The target is a DUF1642 domain-containing protein from Streptococcus.

Target sequence: MNKQEAIKRIEAMSFRDKTFKEIKAGVAKIISQIDQPQKVEVPAFIDSYIRYAKAEGMSLFIAMDNAQNKESEWIIKNEDIFTRAWLFGYQVEKERLYTVEVPSITDGMNMLHHSDNDWYFDEDINNSTSGDSRYHTKFDIEQAGFGWVFDCSGVKIVEVE

Starting minibinder: SKELDEVLEKYSKKMDNLNARADKEPAKVLEELGEVQKEYFRDMEELLKAGVDKPAVEEEEMLFQIIADVFHLKLMAKIANQ

Backbone model:
Amino acid sequence: MNKQEAIKRIEAMSFRDKTFKEIKAGVAKIISQIDQPQKVEVPAFIDSYIRYAKAEGMSLFIAMDNAQNKESEWIIKNEDIFTRAWLFGYQVEKERLYTVEVPSITDGMNMLHHSDNDWYFDEDINNSTSGDSRYHTKFDIEQAGFGWVFDCSGVKIVEVE
Amino acid sequence: SKELDEVLEKYSKKMDNLNARADKEPAKVLEELGEVQKEYFRDMEELLKAGVDKPAVEEEEMLFQIIADVFHLKLMAKIANQ
Repeated sequence: MNKQEAIKRIEAMSFRDKTFKEIKAGVAKIISQIDQPQKVEVPAFIDSYIRYAKAEGMSLFIAMDNAQNKESEWIIKNEDIFTRAWLFGYQVEKERLYTVEVPSITDGMNMLHHSDNDWYFDEDINNSTSGDSRYHTKFDIEQAGFGWVFDCSGVKIVEVE
Repeated sequence: SKELDEVLEKYSKKMDNLNARADKEPAKVLEELGEVQKEYFRDMEELLKAGVDKPAVEEEEMLFQIIADVFHLKLMAKIANQ
């Protein structure tokens, strides 16, 4: 059976006059019958959010409603993935980091930085104590209004190992 | 592990109490469910920090969350029918 059928069967279970141990055994049996148990992947910031929301005792729907800023935006666009991650577990996507450089700027101040909520050009050297100011996710570049750099021949984009 | 089994028994008892009261006081049970979930995930986090069997803890967290979410839906339905 698929995950949607498993959810429907679990939702249809009567909890009346059952112990939690009996309920858990019934749920575990239904989960064991899923044909395609592959875990979805979520970004690291969604992993952080899921762990926070579960630790706060939220249900799925409360967690979706509670989300703000980039978490809310991602969840709205990826509702099915979030629901599967929340209920059935997930793997964290390896976050791809990029450098953004404008080689035509010859004074060495040609590397894009982000530090202390500021975006600026500076030398090819880290300017932050809490990570590398030169390394950005694609999402952060796009949210800052710099998404055009990925399609610009005058900009050098390099993925960081 | 013994540590995981102790946590599971603690929360099995708490969930049994909530389930037994679900028909009589569903709104109060719903509020208490949120607090039980909060305590549960904090205790499970402590087990992971202590190096307790990570795959077993993660499987139990998945089962607990699914049950809690379904129980939440059932409680909301009972409240709506009052």

All structures and binding outcomes here were computed rather than measured.

The first design changed glutamine 37 to arginine in the binder's second helix, which was predicted to make it a more potent binder. Gln37 had touched only the target's Gly57. Arginine extended along that loop to Met58 and Ser59 and hydrogen-bonded to the Met58 backbone. Its longer reach probably outweighed the contacts lost between the binder's Phe64 and the target's Phe20, and the binder's Asp69 and the target's Ser59. This design became the parent.

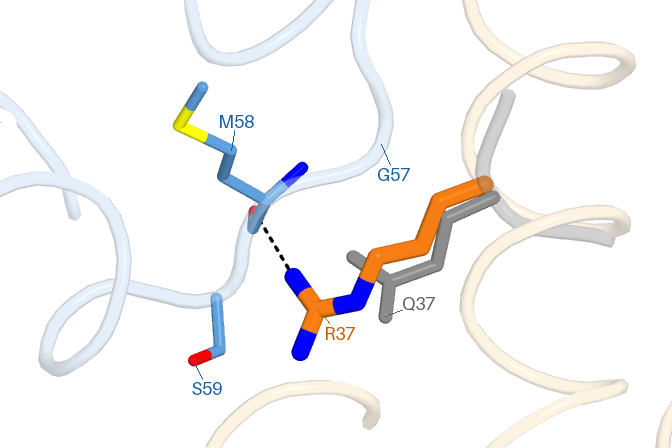
Glutamine 37 to arginine beside the target's Gly57, Met58 and Ser59, with the old side chain gray, the new one orange and target residues blue. The close-ups each come from a single predicted structure, whose polar contacts are dashed; the discussion ignores those that don't recur across predictions.

With aspartate 16 to serine in the first helix, the binder was expected to bind about as avidly as the parent. Serine gave up aspartate's contact with the target's Thr19 but kept the hydrogen bond to the Phe20 backbone, suggesting that a small polar group was enough. The parent stayed.

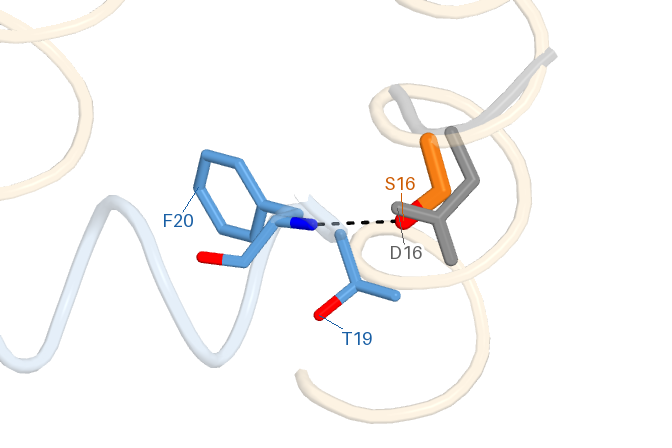
Aspartate 16 to serine, with the target's Thr19 and Phe20.

Next came leucine 63 to phenylalanine in the third helix, and predicted binding declined sharply. Leucine had rested against Lys24 and Ala28 on a target helix. The variant could not be placed reliably on the target, so its contacts are unknown, but a rigid ring may have been too large for that space. Leucine was retained.

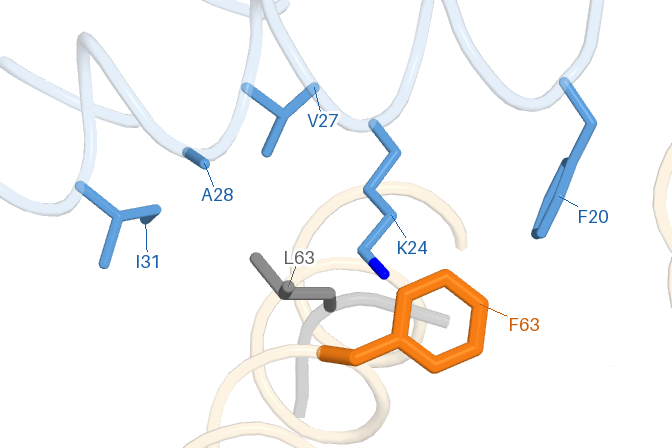
Leucine 63 to phenylalanine, with the target's Phe20, Lys24, Val27, Ala28 and Ile31.

The modelled effect of lysine 38 to tyrosine, in the second helix, was negative. Lysine had lain against the target's Glu56, whereas tyrosine only grazed Ala55, Glu56 and Gly57. The binder's Phe41 and Met62 also lost touch with the target's Lys54 and Phe88, respectively. A flexible, positive side chain may be the better neighbour for that glutamate, and the substitution was dropped.

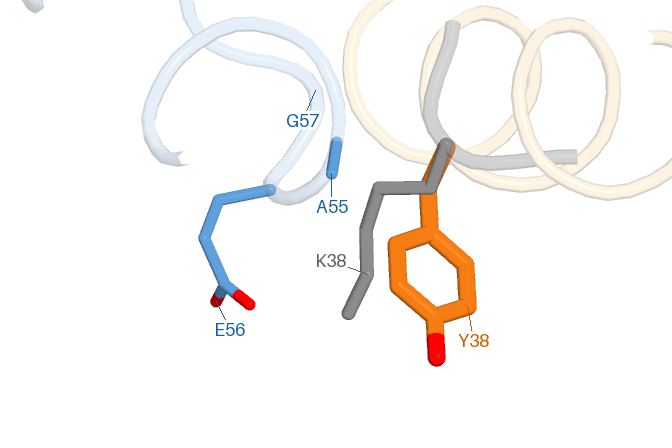
Lysine 38 to tyrosine, with the target's Ala55, Glu56 and Gly57.

Changing arginine 37 to phenylalanine left the binder's predicted hold far looser. No dependable model of the complex emerged. Phenylalanine has neither arginine's charge nor its hydrogen-bonding groups, which may have mattered along the target's Gly57 to Ser59 loop. Arginine stayed.

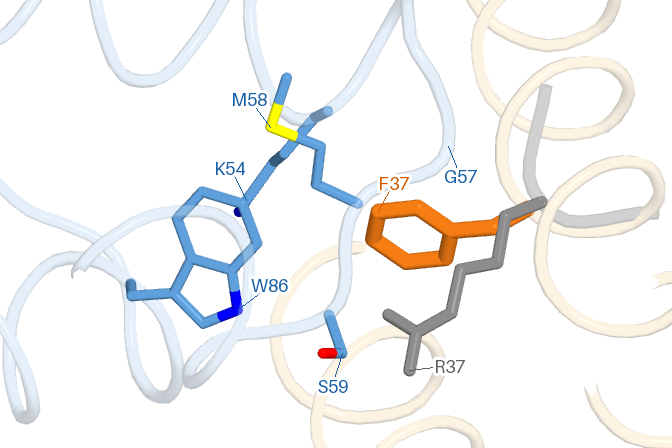
Arginine 37 to phenylalanine, laid onto the parent's pose, with the target's Lys54, Gly57, Met58, Ser59 and Trp86.

Compared with the parent, a design with lysine 74 to glutamate in the third helix came out far lower in predicted binding. Lysine had hydrogen-bonded to the backbone of the target's Glu11 and Met13 while leaning on Phe15. Glutamate kept only the Phe15 contact. A carboxylate cannot donate hydrogen bonds to backbone carbonyls, and its charge may also have been unwelcome near Glu11. It was not carried forward.

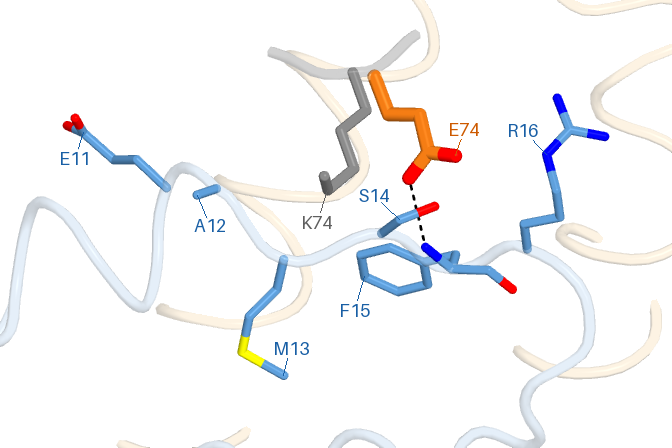
Lysine 74 to glutamate, with the target's Glu11, Ala12, Met13, Ser14, Phe15 and Arg16.

Valine 70 to isoleucine, also in the third helix, left the binder about as potent as the parent in the models. Both side chains nestled against the target's Ile10, Glu11 and Phe15. The extra carbon apparently fitted without adding anything useful, and valine remained.

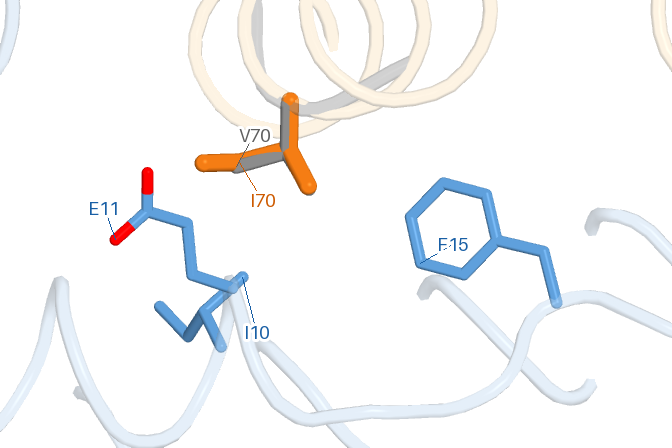
Valine 70 to isoleucine, with the target's Ile10, Glu11 and Phe15.

With methionine 62 to glutamine in the same helix, the binder was predicted to bind less avidly. Both residues touched the target's Phe88, so the likely difference was chemical. Methionine's nonpolar side chain suits an aromatic face, while an amide is costly to take out of water without a hydrogen-bonding partner. The parent kept methionine.

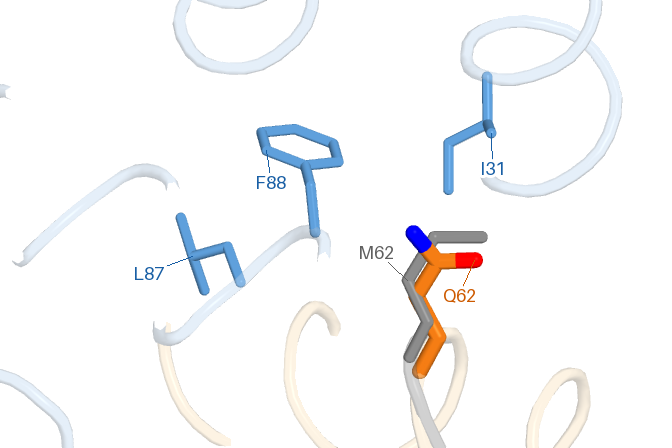
Methionine 62 to glutamine, with the target's Ile31, Leu87 and Phe88.

The next substitution was asparagine 19 to aspartate in the first helix, and computed binding was essentially unchanged. Asparagine had touched the target's Phe15 and hydrogen-bonded to the backbone of Phe15 and Lys18, both of which aspartate merely brushed. New contacts elsewhere, including the binder's His72 with the target's Phe61, may have compensated. Asparagine was kept.

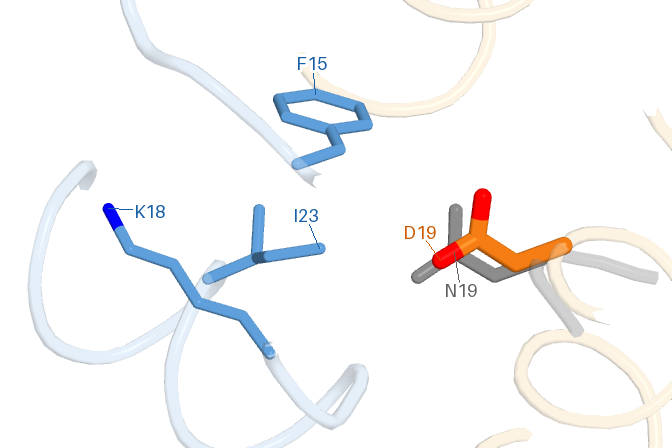
Asparagine 19 to aspartate, with the target's Phe15, Lys18 and Ile23.

Glutamine 65 to aspartate, in the third helix, had a negative effect on predicted binding. Glutamine had lain against the target's Lys54 and Trp86. The shorter aspartate formed a salt bridge with Lys54 but no longer reached Trp86, and the binder's Arg37 lost some contact with the target's Met58. The charge pair seemingly did not repay the lost packing, so the design was set aside.

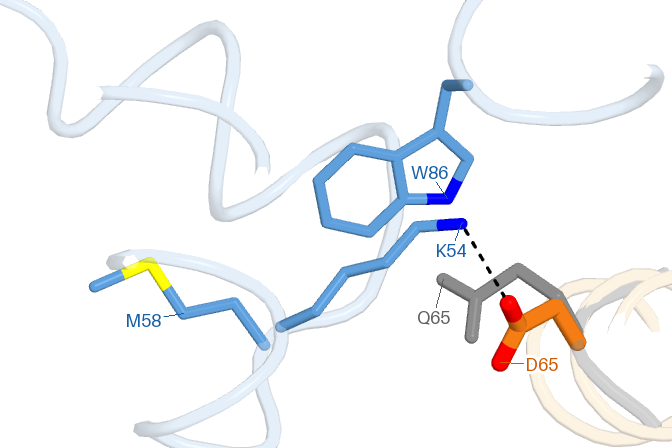
Glutamine 65 to aspartate, with the target's Lys54, Met58 and Trp86.

After valine 70 to leucine, the modelled hold was neither appreciably tighter nor looser. Leucine met the same target residues as valine: Ile10, Glu11 and Phe15. Other contacts came and went, with the binder's Lys74 losing its hydrogen bond to the target's Glu11. The site appeared to accept all three branched hydrophobic residues, and the parent was unchanged.

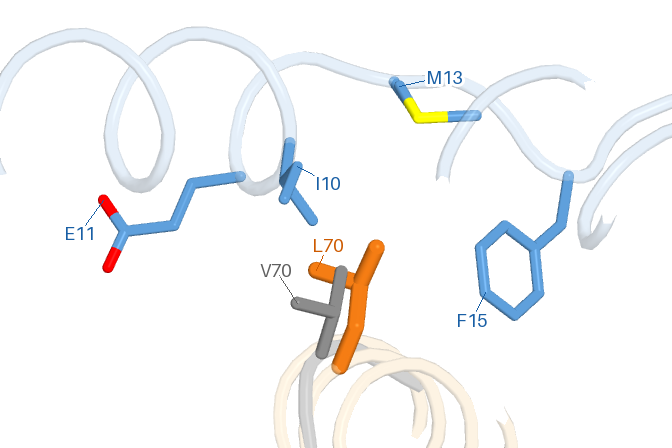
Valine 70 to leucine, with the target's Ile10, Glu11, Met13 and Phe15.

A design with glutamate 58 to alanine in the third helix stood about level with the parent in predicted binding. Neither residue consistently touched the target, which probably explains why removing the charge mattered so little. Glutamate stayed.

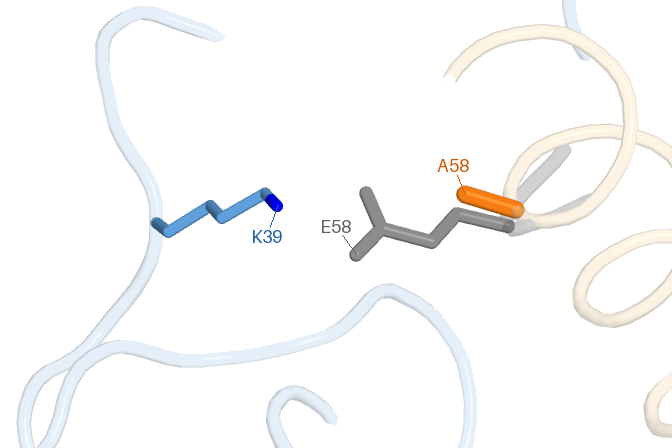
Glutamate 58 to alanine, with the target's Lys39.

Arginine 37 to tyrosine was predicted to make the binder far less potent. Tyrosine nevertheless matched arginine's contacts with the target's Gly57, Met58 and Ser59, including the backbone hydrogen bond. The losses lay elsewhere: the binder's Asp69 no longer hydrogen-bonded to the target's Trp86 or touched Leu87, and the binder's His72 left the target's Ser59. Since phenylalanine also fared badly, a stiff ring here may disturb how the neighbouring helix sits. Arginine was again retained.

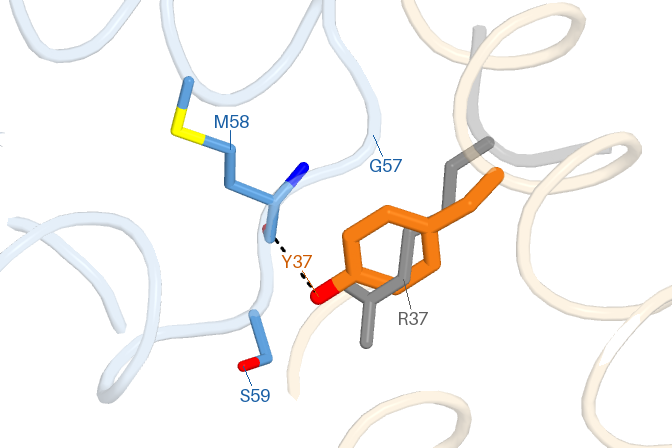
Arginine 37 to tyrosine, with the target's Gly57, Met58 and Ser59.

With glutamate 61 to methionine in the third helix, the binder was expected to bind more avidly. Neither side chain made lasting contact with the target, so direct contacts do not explain the result. The binder's Lys38, Phe41 and Glu60 did gain packing against the target's Gly57, Ala55 and Lys24, respectively, perhaps because the helices settled differently. This design became the parent.

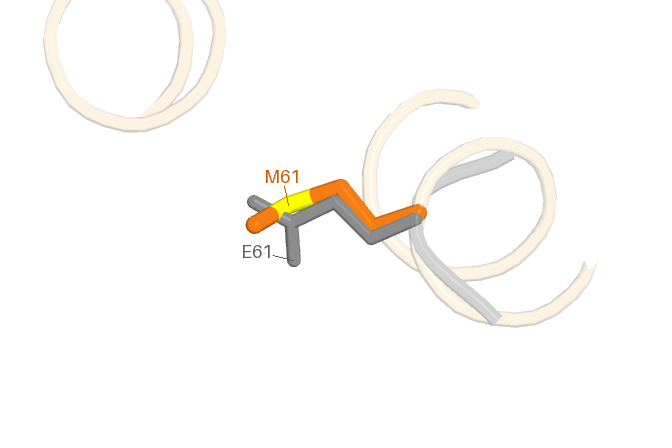
Glutamate 61 to methionine, with no target residue close enough to be drawn.

Changing aspartate 23 to glutamate in the first helix made no real difference to predicted binding. Aspartate had formed a salt bridge with the target's Arg16, while the longer glutamate only skimmed it. That bridge probably contributed little, and the parent kept aspartate.

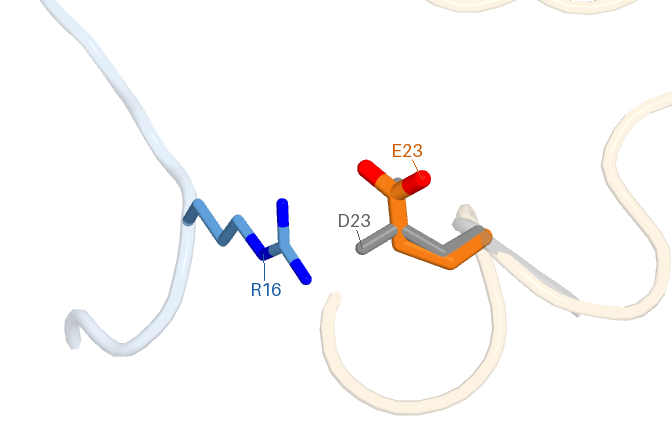
Aspartate 23 to glutamate, with the target's Arg16.

The best design overall carried glutamine 37 to arginine and glutamate 61 to methionine. Its interface was modelled with confidence, and its predicted binding was far better than that of the starting design.

Final sequence: SKELDEVLEKYSKKMDNLNARADKEPAKVLEELGEVRKEYFRDMEELLKAGVDKPAVEEEMMLFQIIADVFHLKLMAKIANQ

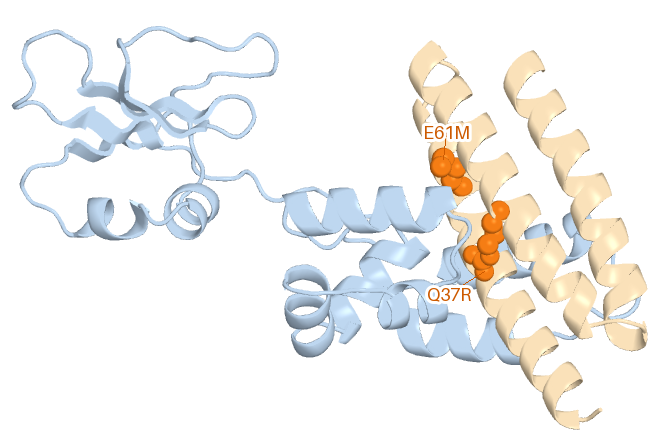
The final complex, with the target pale blue, the binder pale orange and the side chains that differ from the start as orange spheres.

For this target, the predictions favor a hydrophobic face on the binder's third helix: methionine at 62 against the target's Phe88, leucine at 63 against Lys24 and Ala28, and valine, isoleucine or leucine at 70 against Ile10 and Phe15. The binder's Ile66 and Ile67 packed extensively and its Asp69 hydrogen-bonded to the target's Leu60 and Trp86, though none of these three was varied.

Around that core, the models prefer long, flexible polar side chains on the binder: arginine at 37 and lysine at 38 along the target's Glu56 to Ser59 stretch, glutamine at 65 reaching Trp86, and lysine at 74 bonding to the backbone of Glu11 and Met13. Methionine is favored at binder position 61, apparently indirectly, while 16, 19, 23 and 58 tolerated the substitutions tried. The predictions argue against aromatic rings at binder positions 37, 38 and 63, glutamine at 62, and acidic residues at 65 and 74.